A proline sits in the middle of a surface loop, with a glutamate just before it and a tryptophan right after. The loop belongs to a NUDIX hydrolase from Cupriavidus, and together with nearby strands and a helix end it forms the site for a designed nanobody. All the structures and binding changes described here are predictions from a computer model, not laboratory observations.

Target sequence: MTIVKRSAGLVVMRQFGDQWCCLVLRAYRNWDFPKGQPEPGEELLQAALRETKETGLSVPELPWGEDYRETEPYSKGKVVRLYIALSRQGDVTLPVSAEFGRPEHHEFRWVPLDRAQELLPPRFWPMLGWAQAGGAGAG

Starting nanobody: EVQLVESGGGLVQPGGSLTLSCAASGFTISSYSMAWYRQAPGKKRELVAYISSSGSTFYMKSVKGRFTISRDNAKNSVYLQMNSLRAEDTAVYYCAALRAGSTPKYWGQGTLVTVSS

Residues are numbered sequentially along each chain, not by an antibody scheme. The target's proline, Pro63, is surrounded by the nanobody's Tyr37, Leu47, Tyr50 and Leu98, while target Glu61 accepts hydrogen bonds from binder Ser33 and Tyr50. The binder's CDR2 reaches toward target Gln15, Trp20 and Arg88, and CDR3 runs along the proline's loop. Each trial makes substitutions in the best design so far, and only favorable trials are carried forward.

The first trial combines S56I, F58Y and T103G. Binder Ser56 hydrogen bonds to target Gln15, Phe58 lies against Met13, Trp20, Trp64 and Gly134, and Thr103 rests on Gly65. The set is computed to be neutral, so the starting design stays. Ile56 trades the hydrogen bond for packing against Gln15 and Trp20, Tyr58 adds hydrogen bonds to the target backbone at Ala131 and Gly134, and Gly103 only grazes the loop. Gains and losses may cancel.

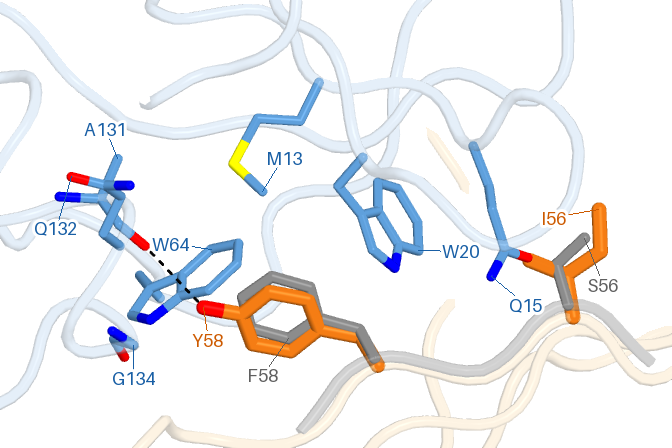
F58Y and S56I near target Gln15, Trp20 and Trp64, with old side chains gray, new ones orange and target residues blue. Each close-up shows one of several predicted models, with close polar atoms joined by dashes; the text counts only contacts that most of the models share.

Next comes S54D, at a CDR2 serine with no lasting target contact. It is computed to be favorable and is kept. Asp54 makes only glancing contact with target Arg88, so the contacts do not clearly explain the gain.

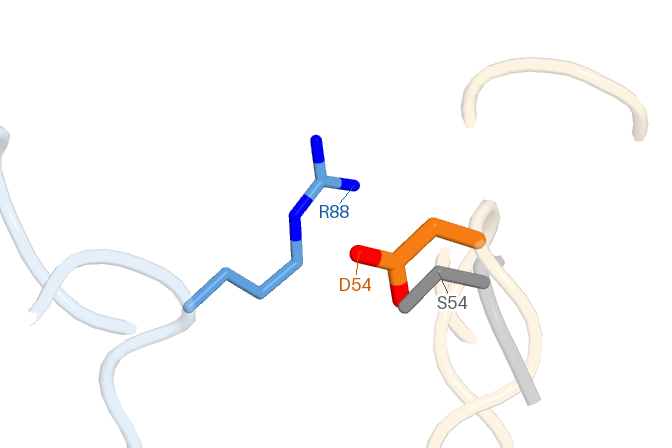
S54D beside target Arg88.

S53E, A100H and S102V replace a serine hydrogen bonded to target Arg88, an alanine against Val59 and a serine that brushes Leu62. Together they are computed to be unfavorable. Glu53 forms a salt bridge with Arg88 but also sits near the negative charge of target Glu61, and His100 gives up the Val59 packing. Either the repulsion or the lost contact could be responsible.

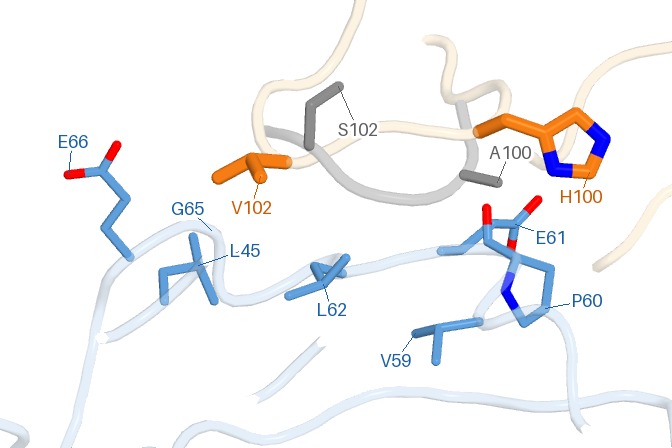
A100H and S102V along target Val59, Pro60, Glu61 and Leu62.

S33Y, S102Y and P104V change the serine that hydrogen bonds to target Glu61 and two CDR3 residues that skim the loop. The result is computed to be strongly unfavorable, and the nanobody can no longer be placed reliably. A tyrosine may be too large for the space at position 33, though the trial does not separate the substitutions.

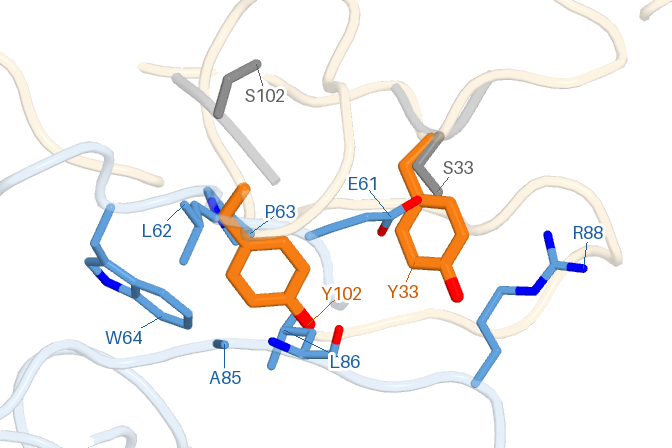
S102Y and S33Y overlaid on the earlier pose, near target Glu61, Leu62 and Arg88.

Another trial brings S33F, S56N and G101L. Binder Ser33 bonds to Glu61, Ser56 now lightly touches Gln15, and Gly101 shares a backbone hydrogen bond with target Pro60. This too is computed to be strongly unfavorable, with no dependable binding geometry. Phenylalanine cannot replace the serine's hydrogen bond, and leucine may strain the backbone where the glycine was.

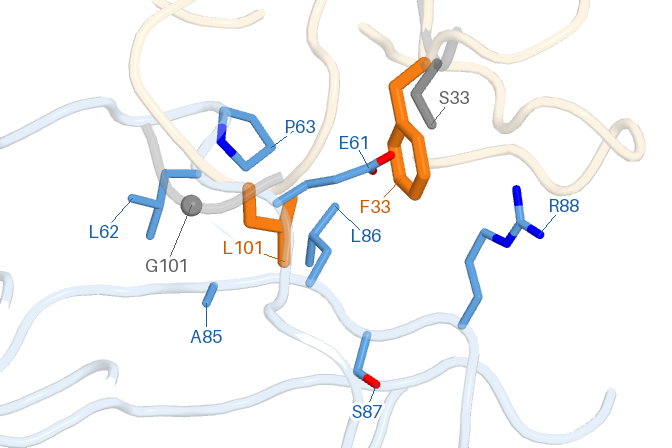
G101L and S33F overlaid on the earlier pose, near target Glu61, Pro63 and Leu86.

A100Y alone swaps the methyl group resting on target Val59 for an aromatic side chain. The substitution is computed to be highly unfavorable. The nanobody's position becomes uncertain, which suggests that the ring does not fit where the alanine does.

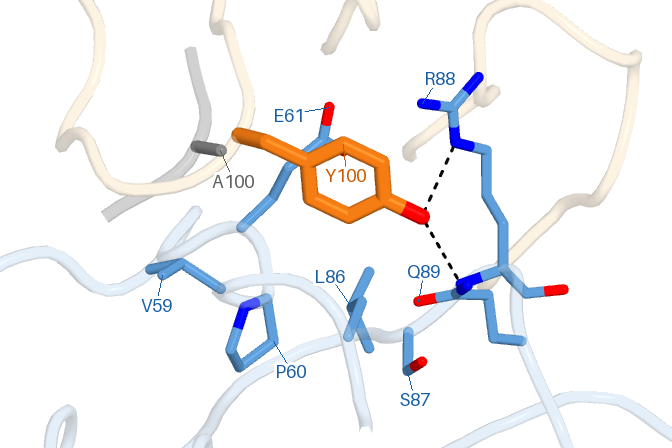
A100Y with target Val59, Glu61 and Arg88.

S53D, L98I and A100G alter the binder's contacts with target Arg88, Pro63 and Val59, respectively. The combination is computed to be strongly unfavorable, and gives no trustworthy structure. Asp53 might be repelled by target Glu61, and Gly100 has no side chain to offer Val59.

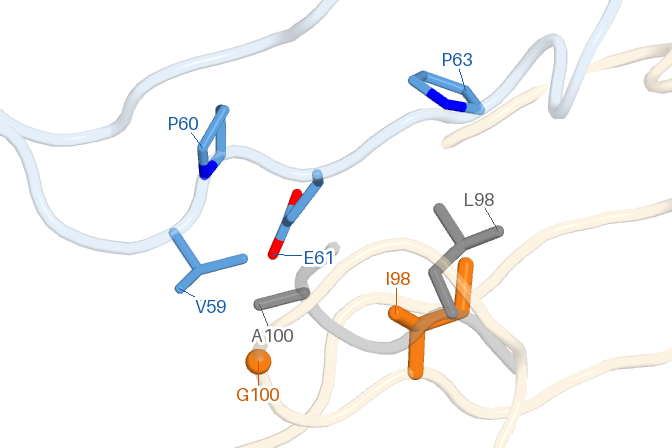
L98I and A100G near target Val59, Glu61 and Pro63.

L98I is then tried by itself, at the leucine that leans on target Pro63. It is computed to be favorable and joins S54D. Ile98 touches Glu61 as well as Pro63, binder Gly101 gains a backbone hydrogen bond with Val59, and Thr103 reaches target Leu62. Branching closer to the backbone seems to settle CDR3 against the loop. The previous trial's loss therefore probably involves S53D, A100G or both.

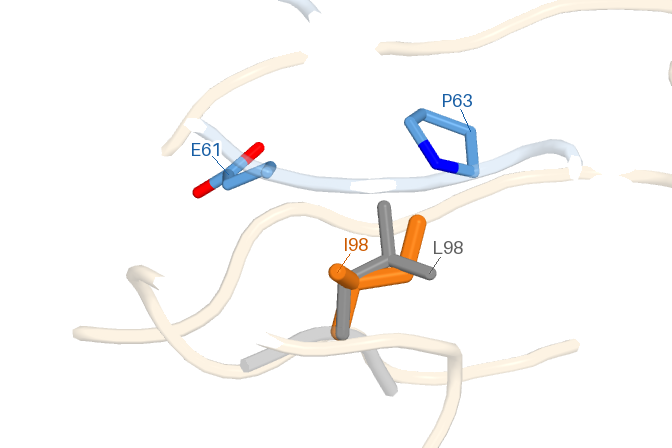
L98I beside target Glu61 and Pro63.

S33V, S53E and G101W replace the serine bonded to target Glu61, a serine now just brushing Arg88, and the glycine paired with the backbone of Val59 and Pro60. The trio is computed to be strongly unfavorable. No convincing arrangement emerges, leaving the lost hydroxyl, the added charge and the bulky tryptophan all as suspects.

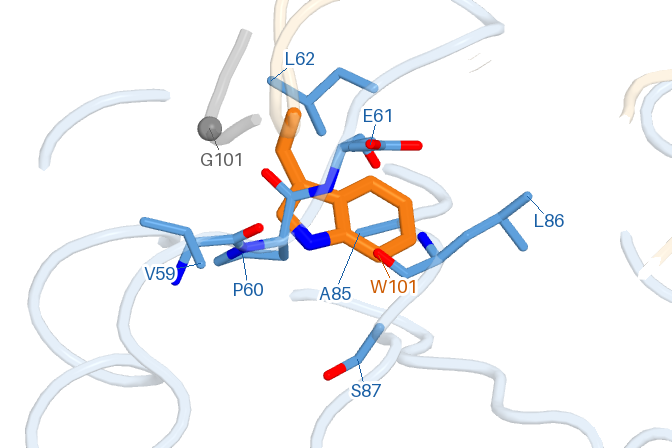
G101W overlaid on the earlier pose, near target Val59, Pro60 and Glu61.

A100W returns to the alanine on target Val59, and is computed to be highly unfavorable. Trp100 lies against target Arg88 instead of Val59. As with tyrosine, a large, rigid ring seems unable to occupy the alanine's spot.

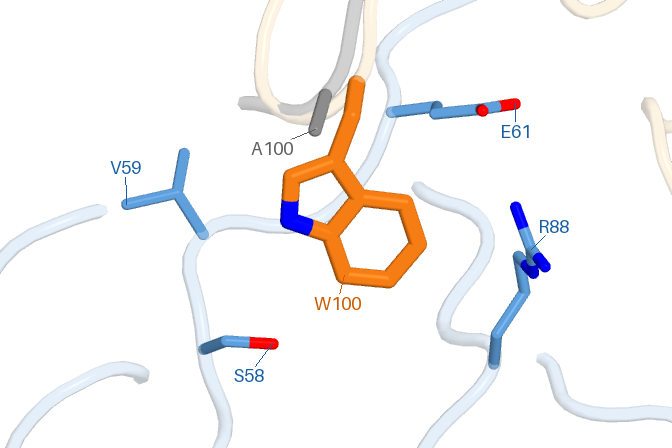
A100W with target Val59, Glu61 and Arg88.

S56I, A100L and T103P come together. Beforehand, Ser56 hydrogen bonds to target Gln15, Ala100 touches Val59, and Thr103 lies against Leu62 and Gly65. The set is computed to be favorable, and all three are kept. Ile56 covers Gln15 and Trp20, Leu100 stays on Val59, and Pro103 meets Gly65 and Glu66. Binder Asp54 also forms a salt bridge with Arg88. Better nonpolar packing may outweigh the hydrogen bonds lost from the binder's backbone to target Trp20, Val59 and Leu62, but no single substitution can take the credit.

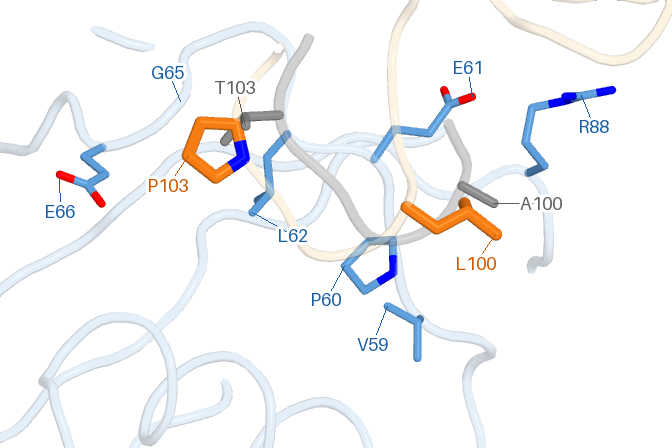
T103P and A100L along target Val59, Gly65 and Glu66.

In Y50F, S53T and G101A, the tyrosine hydrogen bonds to target Glu61 and lies against it, Pro63 and Leu86. Ser53 now has no stable partner, and Gly101 bonds to the Pro60 backbone. These small changes are computed to be strongly unfavorable. Phe50 keeps the packing but loses the hydrogen bond, Thr53 bonds to Arg88, and Ala101 retains the backbone link. Binder Ile56 also comes away from Gln15 and Trp20. The missing hydroxyl is a plausible cause, as is the new methyl group at position 101.

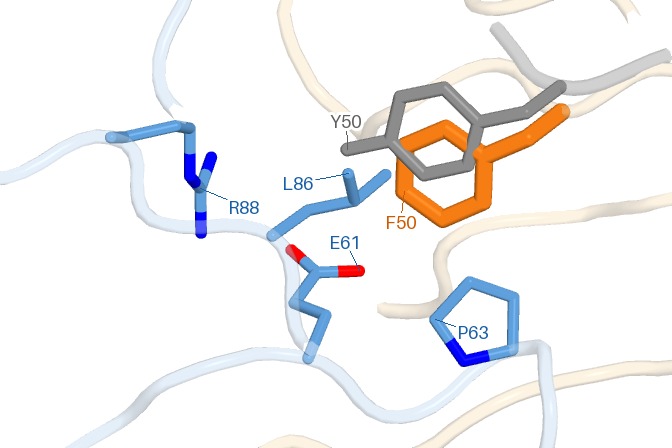
Y50F among target Glu61, Pro63, Leu86 and Arg88.

D54N removes the charge from the aspartate paired with target Arg88. The change is computed to be neutral, and Asp54 stays. Asn54 has no persistent contact, so the salt bridge apparently contributes little, and charge alone is a doubtful explanation for the earlier gain from S54D.

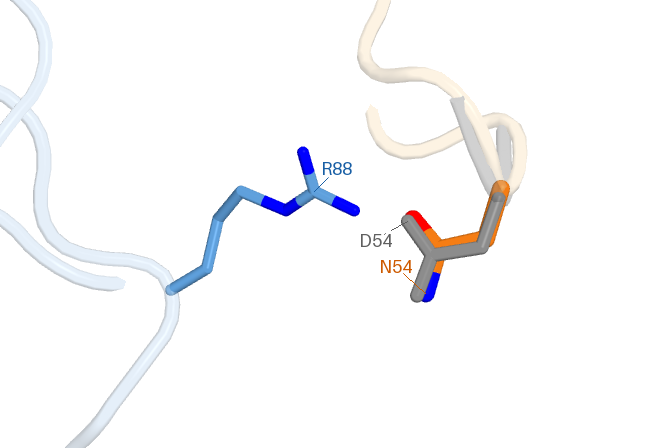
D54N beside target Arg88.

I56L, I98Y and G101F change the isoleucine on target Gln15 and Trp20, the isoleucine on Glu61 and Pro63, and the glycine bonded to Pro60. The outcome is computed to be strongly unfavorable, with the complex poorly defined. The new aromatic rings may crowd CDR3 off the target loop.

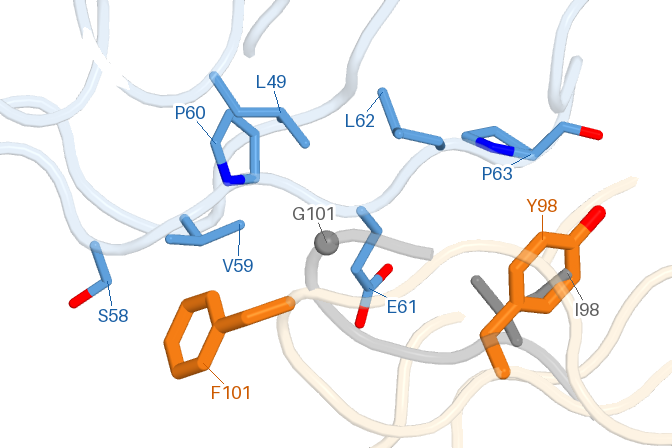
G101F and I98Y near target Val59, Pro60, Glu61 and Pro63.

G101D changes only the glycine whose backbone bonds to target Pro60. It is computed to be highly unfavorable. Yet Asp101 keeps that bond, touches Val59 and makes a salt bridge with target Lys53, so the contacts do not account for the loss. Glycine can adopt backbone angles that are costly for other residues, and CDR3 may need them here.

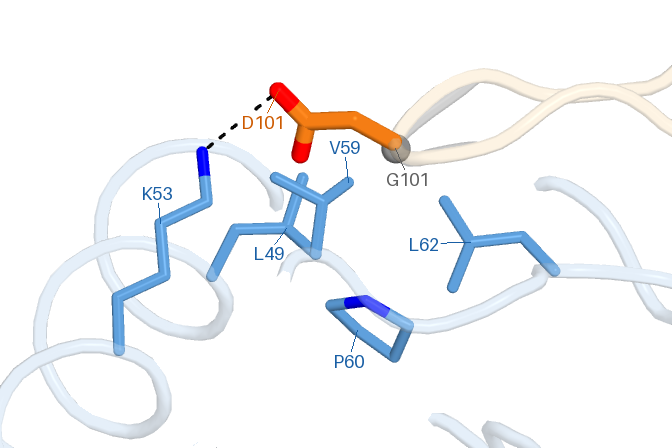
G101D with target Lys53, Val59 and Pro60.

G101I puts a nonpolar side chain on the same partner of Pro60, and is likewise computed to be strongly unfavorable. Ile101 holds the backbone bond and contacts Val59, while binder Ser52 loses touch with Arg88 and Pro103 with Glu66. Since charged and nonpolar replacements both fare badly, having any side chain here is probably the problem.

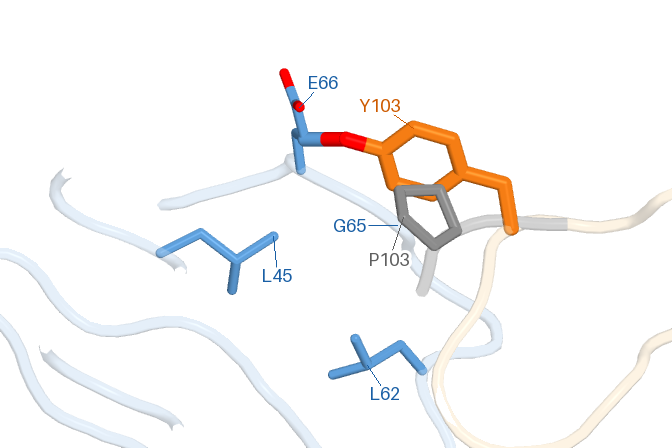
P103Y near target Leu62, Gly65 and Glu66.



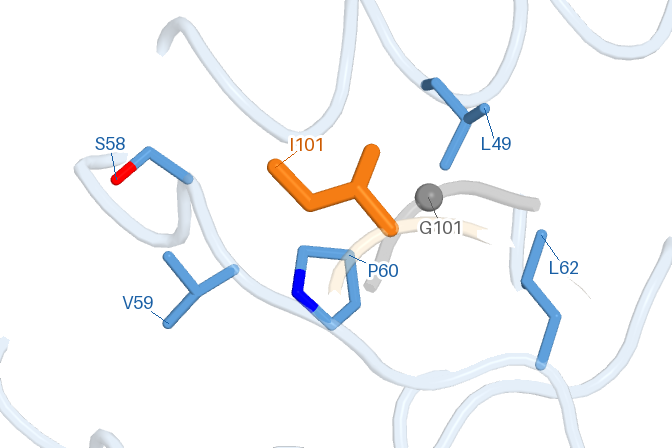
G101I near target Leu49, Val59 and Pro60.

Between those two glycine trials comes one with S33N, S52Q and P103Y, replacing the serine bonded to target Glu61, the serine against Arg88 and the proline on Gly65 and Glu66. It is computed to be strongly unfavorable and yields no reliable placement. Each new side chain is larger, so crowding is possible, but its source is unresolved.

I56W enlarges the isoleucine lying across target Gln15 and Trp20. The substitution is computed to be highly unfavorable. Trp56 contacts target Arg88 instead, binder Phe58 loses Met13 and Gly134, and binder Lys61 loses its backbone hydrogen bond with Ala133. The large ring appears to shift the nanobody away from that side of the site.

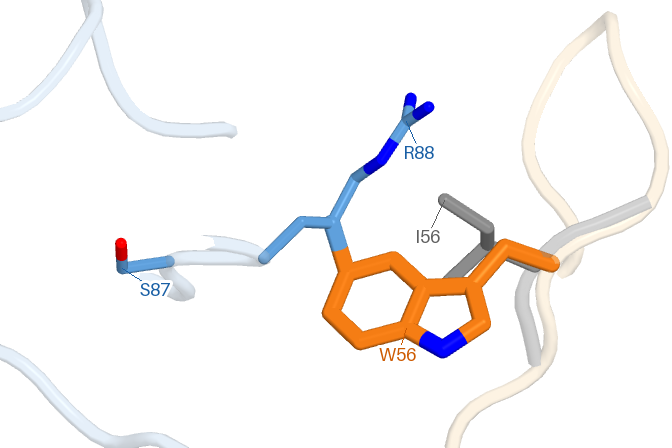
I56W near target Ser87 and Arg88, with the old binder overlaid on the new pose.

The best design overall carries S54D, S56I, L98I, A100L and T103P. Together these substitutions are computed to be strongly favorable relative to the start, and the interface is predicted with confidence.

Final nanobody: EVQLVESGGGLVQPGGSLTLSCAASGFTISSYSMAWYRQAPGKKRELVAYISSDGITFYMKSVKGRFTISRDNAKNSVYLQMNSLRAEDTAVYYCAAIRLGSPPKYWGQGTLVTVSS

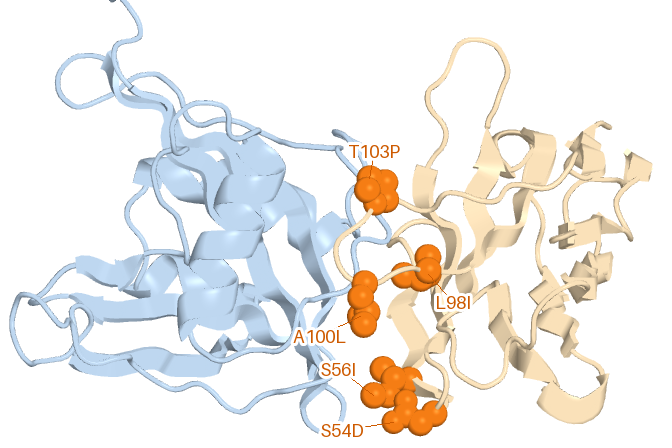
The final complex, with the target pale blue, the binder pale orange and the side chains that differ from the start as orange spheres.

The predictions favor a binder that closely follows the target loop from Val59 to Glu66. Binder Tyr37, Leu47, Tyr50 and Ile98 enclose Pro63, with isoleucine preferred over leucine at 98. The hydroxyls of Ser33 and Tyr50 bond to target Glu61 and look worth keeping, although they are only ever changed alongside other residues. Position 101 favors glycine, with its backbone bonded to Pro60.

Around that core, the predictions favor moderately sized nonpolar side chains. Ile56 on target Gln15 and Trp20, Leu100 on Val59, and Pro103 on Gly65 and Glu66 help as a group, while binder Phe58 covers Met13, Trp20 and Trp64. Aspartate or asparagine serves at 54. The things to avoid are large aromatic rings at 56 and 100, any side chain at 101, and probably an acidic residue at 53, close to target Glu61. On this site, a good fit appears to matter more for predicted binding than an added salt bridge.